Fitting a minibinder to a charged and greasy site on an EVE domain

The site on this target, an EVE domain-containing protein from Chloroflexota, posed a mixed chemical problem. Lysines and arginines lay beside a tryptophan and several aliphatic side chains, so a binder had to cover greasy surface without burying charges that had no partner. The structures and effects on binding described here were a model's educated guesses, and none was measured.

Target sequence: MFATTEENFLISSKSGLKLHGFGKKYRKRTDRMNTGDEVIYYLRDKKRWCAVSEIETAAFEDSSPIWLSSPRGEDFRYRVRMNPKVILDEEQYVDASLVAPTLDYLKRWPLELWNLAFIEDLHLLPQKDFRFIEGEINRAKNA

Starting binder, 94 residues: MSKRFVREANGKKVEVEVIYHEEENTPTVRVYIDGEKVFEGEPPKGDLSITEYKGVKVIQVPSDEPDEYIVKVLVEGDVVVILYDKEDVEEYEQ

This is the structural model for those sequences.
């Protein structure tokens, strides 16, 4: 799962949601990404899921601008190209607060703190959780 | 070896000090709010750890990566997230 902001997601979505970037602290994790790895997108500022895609390329470095602003001069240089499958419009976004208590990923978190579990930019979800959220996104797209 | 990560949350200075003792791969973590120590402890081995002192929550999360650590410091609804490993601390000491 890629956790991002609505601002960065909308910028990437206007360019076809074909590129995602990670900061230095995610280098090792991005090096383990493989072509065809499935991804759901989470907006941490909205607490909503908004897209499904898959990784198209191995990670590469590119320090060119990707988003408008970044804390502490972060350039998100560890990049992957994406092959989008489903991109939701804002009225279709899936509210994560409605399903968060049922996720295996959140089992050990106090209910009142569940949103803090999704603050990082990259999360490896249990397959059960991934398929459930993907199903919710597909239903929202076709509703 | 040690490194101090400096951040801000809700207008307060948040310092996370990571200390690797000689011959150990498990760090000690200290958290300071405006210079006052509010937490000291080691990362948990299998479950998340939540400690509260004077309205500050320090949350240590088991990472999916065996030698990486996550510290979250919640100050009055604002949160700082520090993701680190031993290499991040060693780079500081050069």
């Amino acid at each position: 799962m890629f956790a991002t902001t609505e601002e960065n997601f909308l910028i990437s979505s206007k360019s076809g949601l074909k590129l995602h970037g990670f900061g230095k602290k995610y280098r090792k994790r991005t090096d383990r990404m493989n072509t065809g790895d499935e991804v759901i997108y989470y907006l941490r500022d909205k607490k909503r899921w908004c897209a499904v895609s898959e990784i198209e390329t191995a990670a590469f470095e590119d320090s060119s601008p990707i988003w408008l602003s970044s804390p502490r001069g972060e350039d998100f240089r560890y990049r992957v190209r994406m092959n989008p499958k489903v991109i939701l419009d804002e009225e279709q976004y899936v509210d994560a607060s409605l399903v968060a208590p049922t996720l295996d990923y959140l089992k050990r978190w106090p209910l009142e703190l569940w949103n803090l579990a999704f603050i990082e930019d990259l999360h490896l979800l249990p397959q059960k959780d991934f398929r459930f959220i993907e199903g919710e996104i597909n239903r929202a797209k076709n509703a | 070896m040690s490194k101090r990560f400096v951040r801000e949350a809700n207008g307060k200075k948040v310092e996370v000090e990571v200390i690797y003792h000689e011959e150990e791969n498990t760090p000690t973590v200290r958290v300071y709010i405006d210079g006052e120590k509010v937490f000291e402890g080691e990362p948990p081995k299998g479950d998340l750890s939540i400690t509260e002192y004077k309205g500050v929550k320090v949350i240590q999360v088991p990472s999916d990566e065996p030698d990486e650590y996550i510290v979250k410091v919640l100050v009055e609804g604002d949160v700082v997230v520090i993701l680190y490993d031993k290499e991040d601390v060693e780079e500081y000491e050069q």

The starting binder laid hydrophobic side chains against target Trp109, Pro110, Leu116 and Ile119, and paired acidic ones with target Lys24, Lys28, Arg29, Arg32 and Arg108. Each mutant was made from the running best, initially this design, and compared with it. All changes were in the binder.

The first mutant was Gly55Glu, at a loop position with no steady target contact. Its predicted affinity seemed about the same as that of the running best, and it was not kept. The glutamate found no partner either, so the added charge probably just faced solvent. A backbone hydrogen bond from binder Gly46 to target Arg108 disappeared at no evident cost.

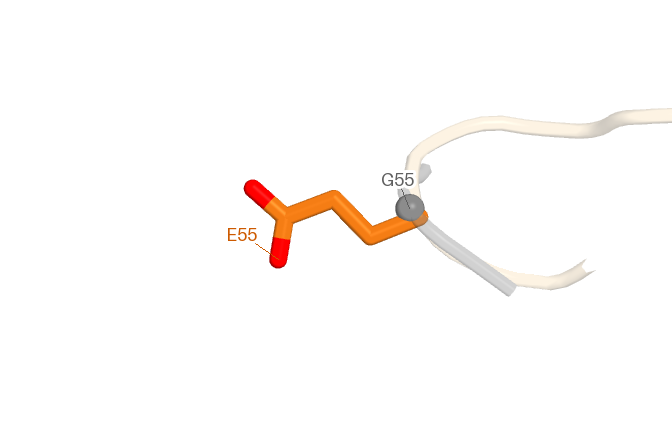
Gly55Glu, with no target residue near enough to draw; close-ups show old side chains in gray, new ones in orange and target residues in blue. These views use one predicted model apiece and draw its polar contacts as dashes; a bond that most other predictions lack is treated as absent in the text.

Arg7Asn changed a strand residue that lay against target Arg72, positive charge beside positive charge. The mutant was predicted to leave the binder about as able to bind, and Arg7 stayed. Asparagine made no steady contact, and binder Leu83 lost its packing on target Lys25 and Tyr26. Relief from repulsion may have offset the lost contacts.

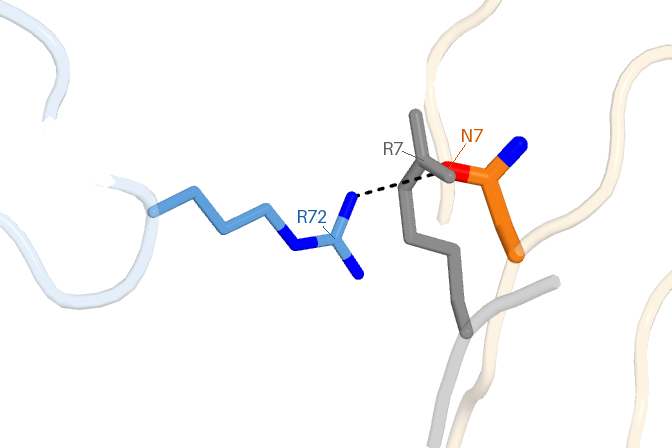
Arg7Asn beside target Arg72.

Next came Glu65Lys, Glu68Gln and Leu74Arg together. The loop glutamates formed salt bridges with target Arg32 and Arg29 respectively, while Leu74 grazed target Leu113 and Leu116. This was computed to be a far weaker binder, and it was dropped. The model could not place it reliably. Removing acids and adding bases opposite a positive surface was a plausible cause, though no single change could be blamed.

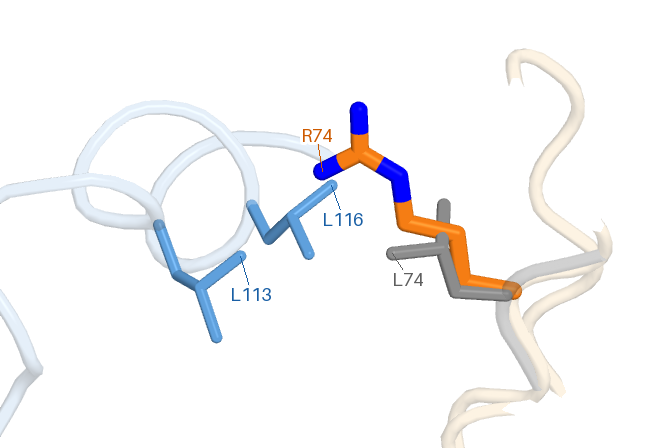
Leu74Arg, overlaid on the earlier pose, with target Leu113 and Leu116.

Asp64Tyr replaced a loop residue that only brushed target Leu124. Predicted binding was far lower, with no dependable pose, so Asp64 remained. That light contact explained little, but the ring may have been too bulky or may have disturbed the loop carrying binder Glu65 and Glu68.

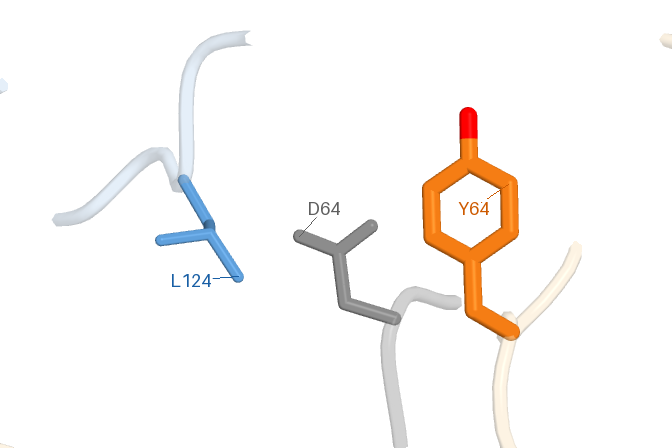
Asp64Tyr, overlaid on the earlier pose, with target Leu124.

Leu83Met altered a strand residue resting on target Lys25 and Tyr26. It gave an improved modelled affinity and became the running best. Methionine touched the same residues, and the binder's Gly46 hydrogen bond to target Arg108 was lost, so the contacts did not explain the gain. Perhaps a flexible, unbranched chain settled more easily against the ring and the lysine's hydrocarbon stem.

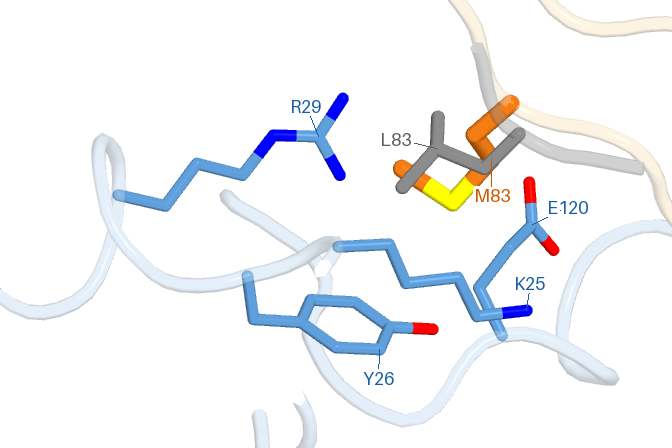
Leu83Met with target Lys25, Tyr26, Arg29 and Glu120.

On the same strand, Val81Phe replaced a side chain that sat against target Ile119. Predicted affinity appeared far lower than for the running best, and valine was retained. No convincing complex emerged. Both residues are hydrophobic, so size or shape was the likely problem: a ring in a space suited to valine could hold the surfaces apart.

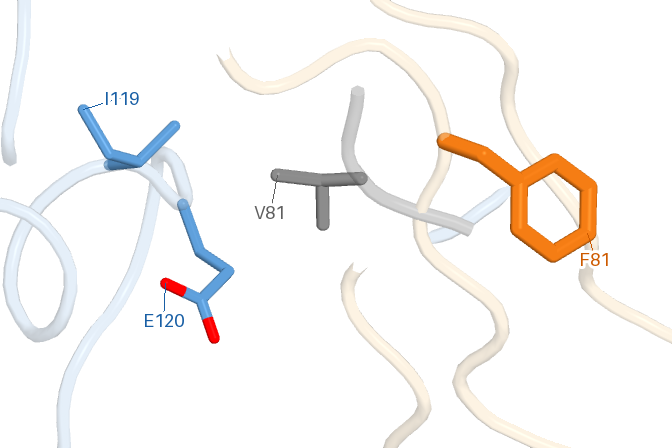
Val81Phe, overlaid on the earlier pose, with target Ile119 and Glu120.

The next mutant combined Asp47Glu, Lys72Ala and Val79Ala. Asp47 paired with target Arg108, Lys72 bonded to target Glu120 and the backbone of Leu116, and Val79 rested on target Leu116 and Ile119. The set was expected to leave the binder far less able to bind, and it was discarded without a settled pose. Alanine cannot make the lysine's polar bonds and covers less surface than valine, but the individual costs were not separated.

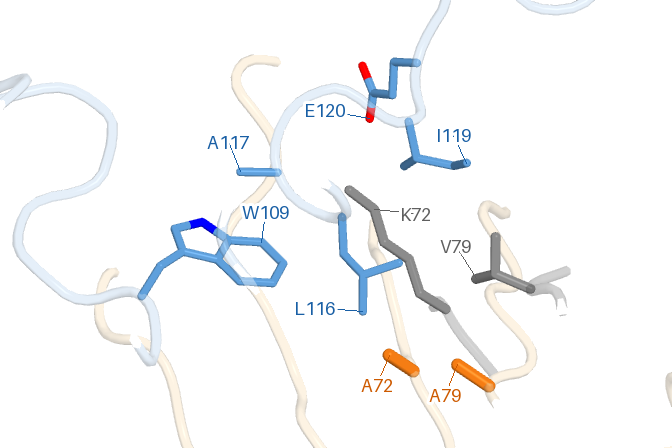
Lys72Ala and Val79Ala with target Trp109, Leu116, Ile119 and Glu120.

Tyr53Asn changed a strand residue with no lasting target contact. The result was computed to be a roughly equally effective binder and was not adopted. Asparagine also stayed clear of the target, which presumably explained why losing a whole ring mattered so little.

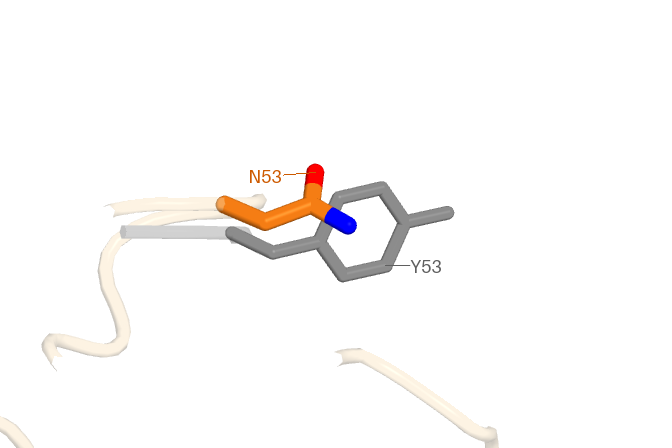
Tyr53Asn, with no target residue close enough to draw.

Glu68Pro replaced the loop acid that paired with target Arg29. Modelled binding was far lower, the placement was uncertain, and Glu68 stayed. Proline both removes the charge and restricts the backbone, and either could have been responsible.

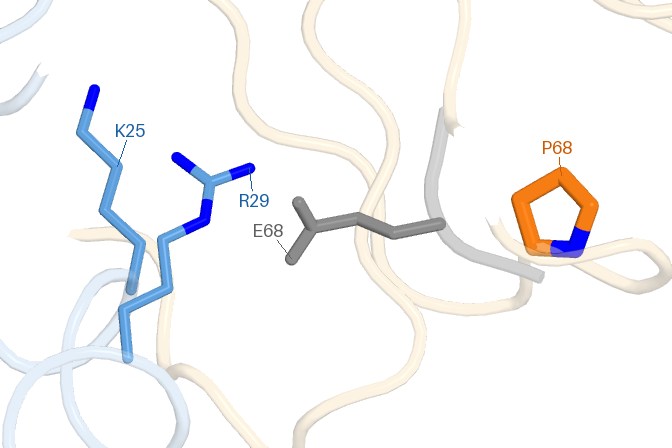
Glu68Pro, overlaid on the earlier pose, with target Lys25 and Arg29.

Lys72Val changed, on its own, the strand lysine that formed a salt bridge with target Glu120 and a hydrogen bond to the target's Leu116 backbone. Predicted affinity was compromised, and the change was rejected. Valine made no steady contact, and binder Leu74 and Val79 lost their packing. Binder Gln-free position 64, still aspartate, gained a hydrogen bond to the target's Leu124 backbone and binder Ile70 touched target Glu120, but binder Glu68 also drew near that acid. The lysine's reach and charged tip probably anchored this region.

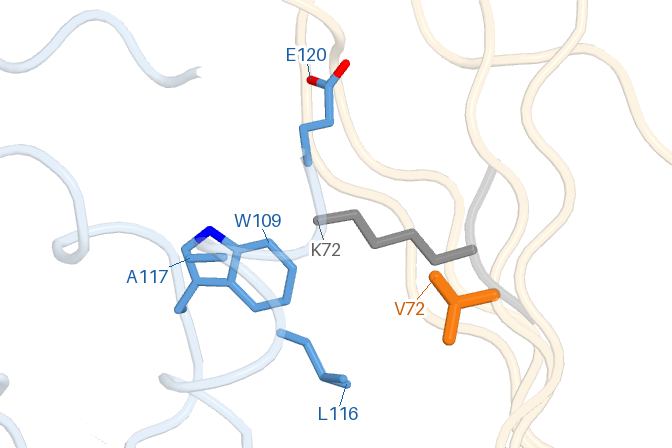
Lys72Val with target Trp109, Leu116, Ala117 and Glu120.

Val61Met, Asp64Gln and Glu65Gln were then made together. In the running best, Val61 lay on target Trp109, Asp64 on target Leu124, and Glu65 on target Arg29 while pairing with Arg32. Predicted affinity was seemingly higher, and this became the running best. Met61 still covered the tryptophan, Gln64 added a hydrogen bond to the Leu124 backbone, and Gln65 hydrogen-bonded to Arg32 while lying along target Lys28 and Arg29. Elsewhere, binder Glu68 gained a salt bridge with target Lys25 and binder Ile70 met target Glu120, while binder Asp85 lost its bridge to Lys28 and binder Leu74 and Val79 lost some packing. Glutamine's length and ability to both donate and accept hydrogen bonds may have suited this edge, but the credit belonged to the set.

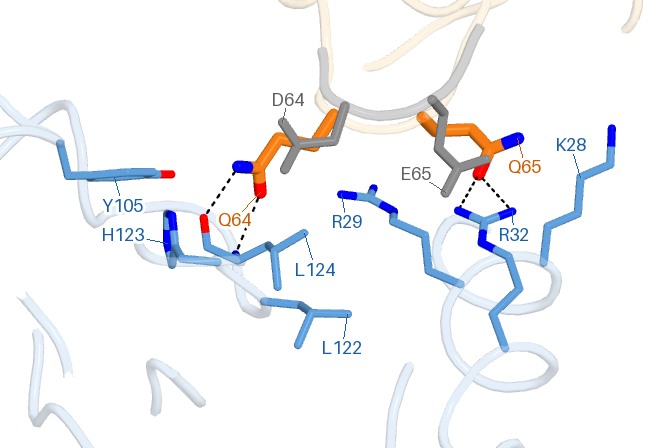
Glu65Gln and Asp64Gln with target Lys28, Arg29, Arg32 and Leu124.

Arg7Met, Leu48Tyr and Met83Phe followed. Arg7 touched target Arg72, the loop residue Leu48 touched target Arg108 and Trp109, and Met83 touched target Lys25 and Tyr26. The binder was predicted to be far less able to bind, and none of these changes was kept. Met7 made no steady contact, while Tyr48 additionally reached target Pro110 and Phe83 reached target Arg29 and Glu120. However, binder Ile50 came off Pro110 and binder Glu68 lost its bridge to Lys25. The rings may have gained contacts by displacing better ones.

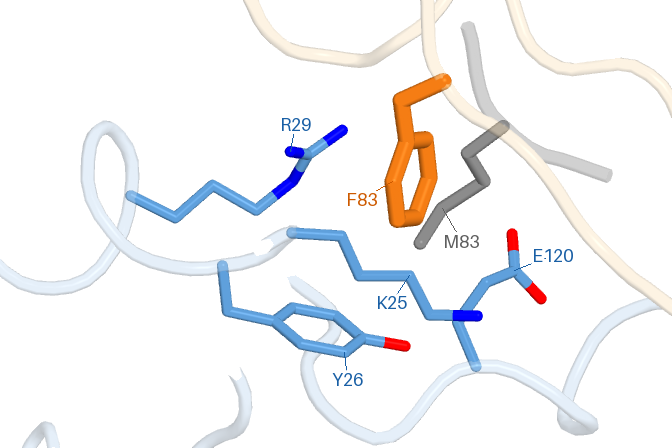
Met83Phe with target Lys25, Tyr26, Arg29 and Glu120.

Lys72Ile returned to the lysine bonded to target Glu120 and the Leu116 backbone. It was modelled as a far weaker binder and set aside. Isoleucine only skimmed target Trp109, Leu116 and Ile119, and among other shifts, binder Asp47 lost its bridge to target Arg108. As with valine, a branched hydrocarbon apparently could not replace the polar bonds, despite the greasy surroundings.

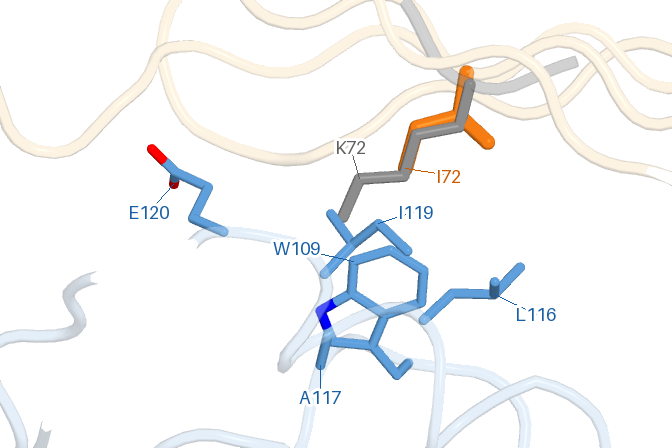
Lys72Ile with target Trp109, Leu116, Ile119 and Glu120.

Another mutant carried Arg7Gln, Val79Trp and Met83Pro, at positions touching target Arg72, Leu116, and Lys25 with Tyr26, respectively. Expected binding was far lower, no reliable pose was found, and the running best stood. Tryptophan might have crowded the interface, and proline, lacking a backbone NH, might have disrupted its strand.

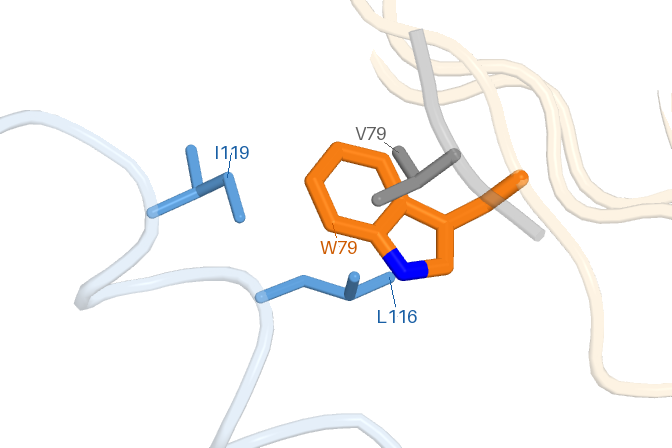
Val79Trp with target Leu116 and Ile119.

Met61Ile, Met83Asn and Tyr84Glu changed the methionine on target Trp109, the methionine on target Lys25 and Tyr26, and a tyrosine that grazed Lys25. Computed affinity was severely compromised, and the set was dropped. The model gave no trustworthy arrangement to inspect. A short, polar asparagine could have covered Tyr26 poorly, though the other changes were also suspects.

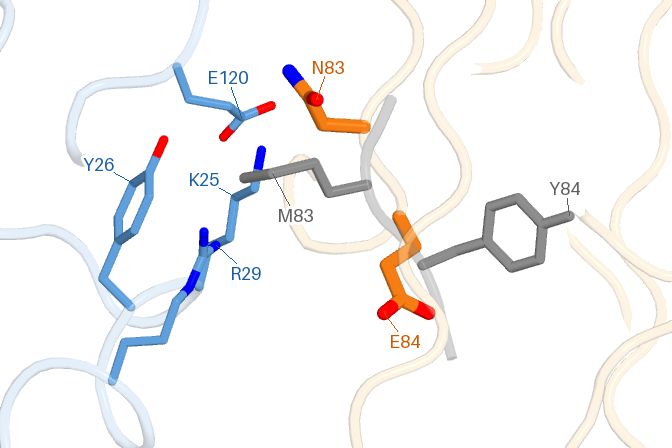
Met83Asn and Tyr84Glu with target Lys25, Tyr26, Arg29 and Glu120.

Asp47Asn, Ser63His and Ile70Val altered a salt bridge to target Arg108, a faint contact with target Arg29, and packing on target Glu120, respectively. Predicted affinity looked far lower, with no clear docking position, and the mutant was not carried forward. Lost charge, added bulk and trimmed packing could each have contributed.

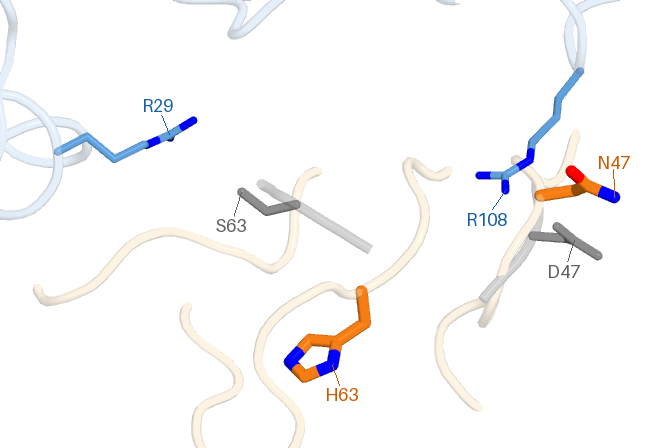
Asp47Asn and Ser63His, overlaid on the earlier pose, with target Arg108 and Arg29.

Then came Gln64Leu, Leu74Ile and Met83Tyr. Gln64 bonded to the target's Leu124 backbone, Leu74 brushed target Leu113 and Leu116, and Met83 lay on target Lys25 and Tyr26. The model suggested a binder far less able to bind and could not position it with confidence, so it was rejected. Leucine's side chain cannot hydrogen-bond, and a ring at 83 may again have been too large, although neither effect was isolated.

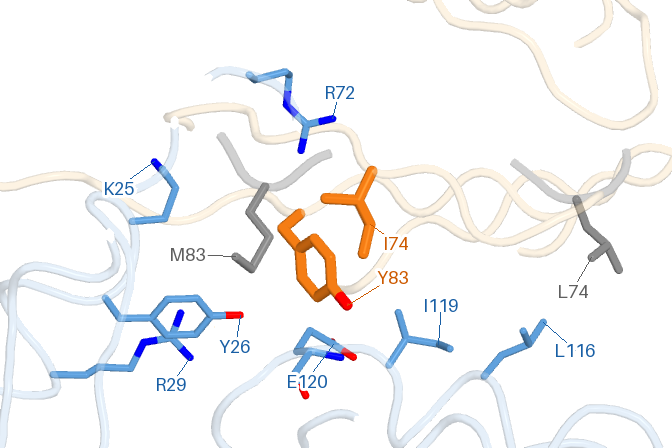
Met83Tyr and Leu74Ile, overlaid on the earlier pose, with target Lys25, Tyr26 and Leu116.

Met61Asn, Lys72Ile and Glu87Lys changed the residue on target Trp109, the lysine bonded to target Glu120 and Leu116, and a helix glutamate paired with target Lys28. This was predicted to be a far weaker binder and was not kept. Asn61 still touched Trp109 and Ile72 rested on Leu116, but Lys87 had no steady partner, and binder Glu68 lost its bridge to target Lys25. Lys72Ile had been costly alone and may have accounted for much of the loss.

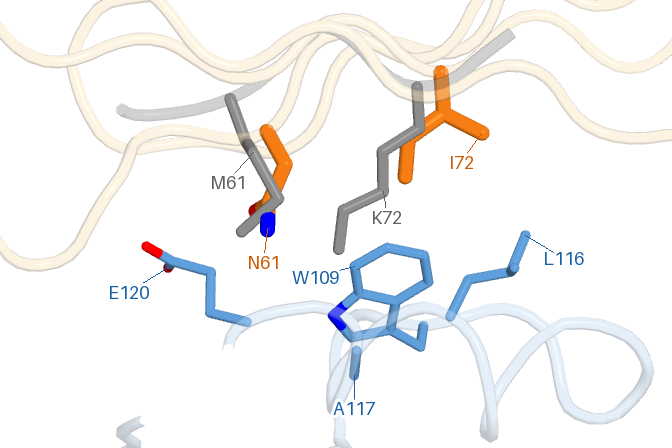
Lys72Ile and Met61Asn with target Trp109, Leu116, Ala117 and Glu120.

The best design overall carried Leu83Met, Val61Met, Asp64Gln and Glu65Gln. It was predicted to bind far better than the start, with a confidently modelled interface.

Final sequence: MSKRFVREANGKKVEVEVIYHEEENTPTVRVYIDGEKVFEGEPPKGDLSITEYKGVKVIQMPSQQPDEYIVKVLVEGDVVVIMYDKEDVEEYEQ

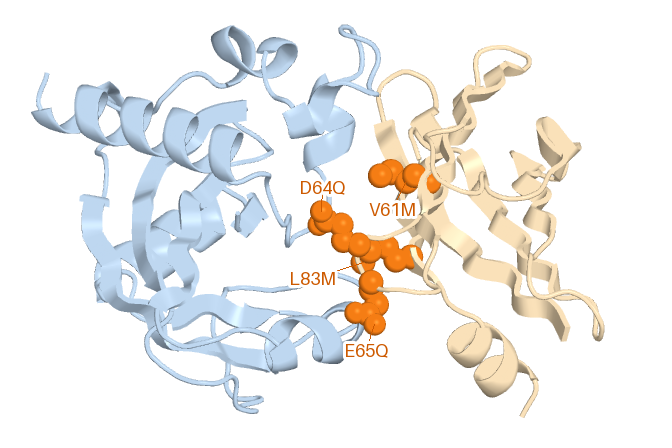
The final complex, with the target pale blue, the binder pale orange and side chains that differ from the start as orange spheres.

For this target, the predictions favored moderately sized hydrophobic side chains on the greasy surface: binder Leu48, Ile59 and Met61 on target Trp109, Ile50 on Pro110, Val79 on Leu116, Val81 on Ile119, and Met83 on Lys25 and Tyr26. Among them, they favored a lysine at binder position 72, reaching target Glu120 and the Leu116 backbone. Around the rim, the preferred design placed binder Asp47, Glu68, Glu87 and Asp88 against target Arg108, Arg29, Lys28 and Lys25, with glutamines at 64 and 65 hydrogen-bonding to the target's Leu124 backbone and Arg32.

The predictions argued against branched hydrocarbons at binder position 72, phenylalanine at 81, tyrosine at 64 and proline at 68. Rings at 48, 79 or 83 and acid-to-lysine swaps on the rim also looked unfavorable, but were only tried alongside other changes. The substitutions tried singly at binder positions 7, 53 and 55 made little predicted difference.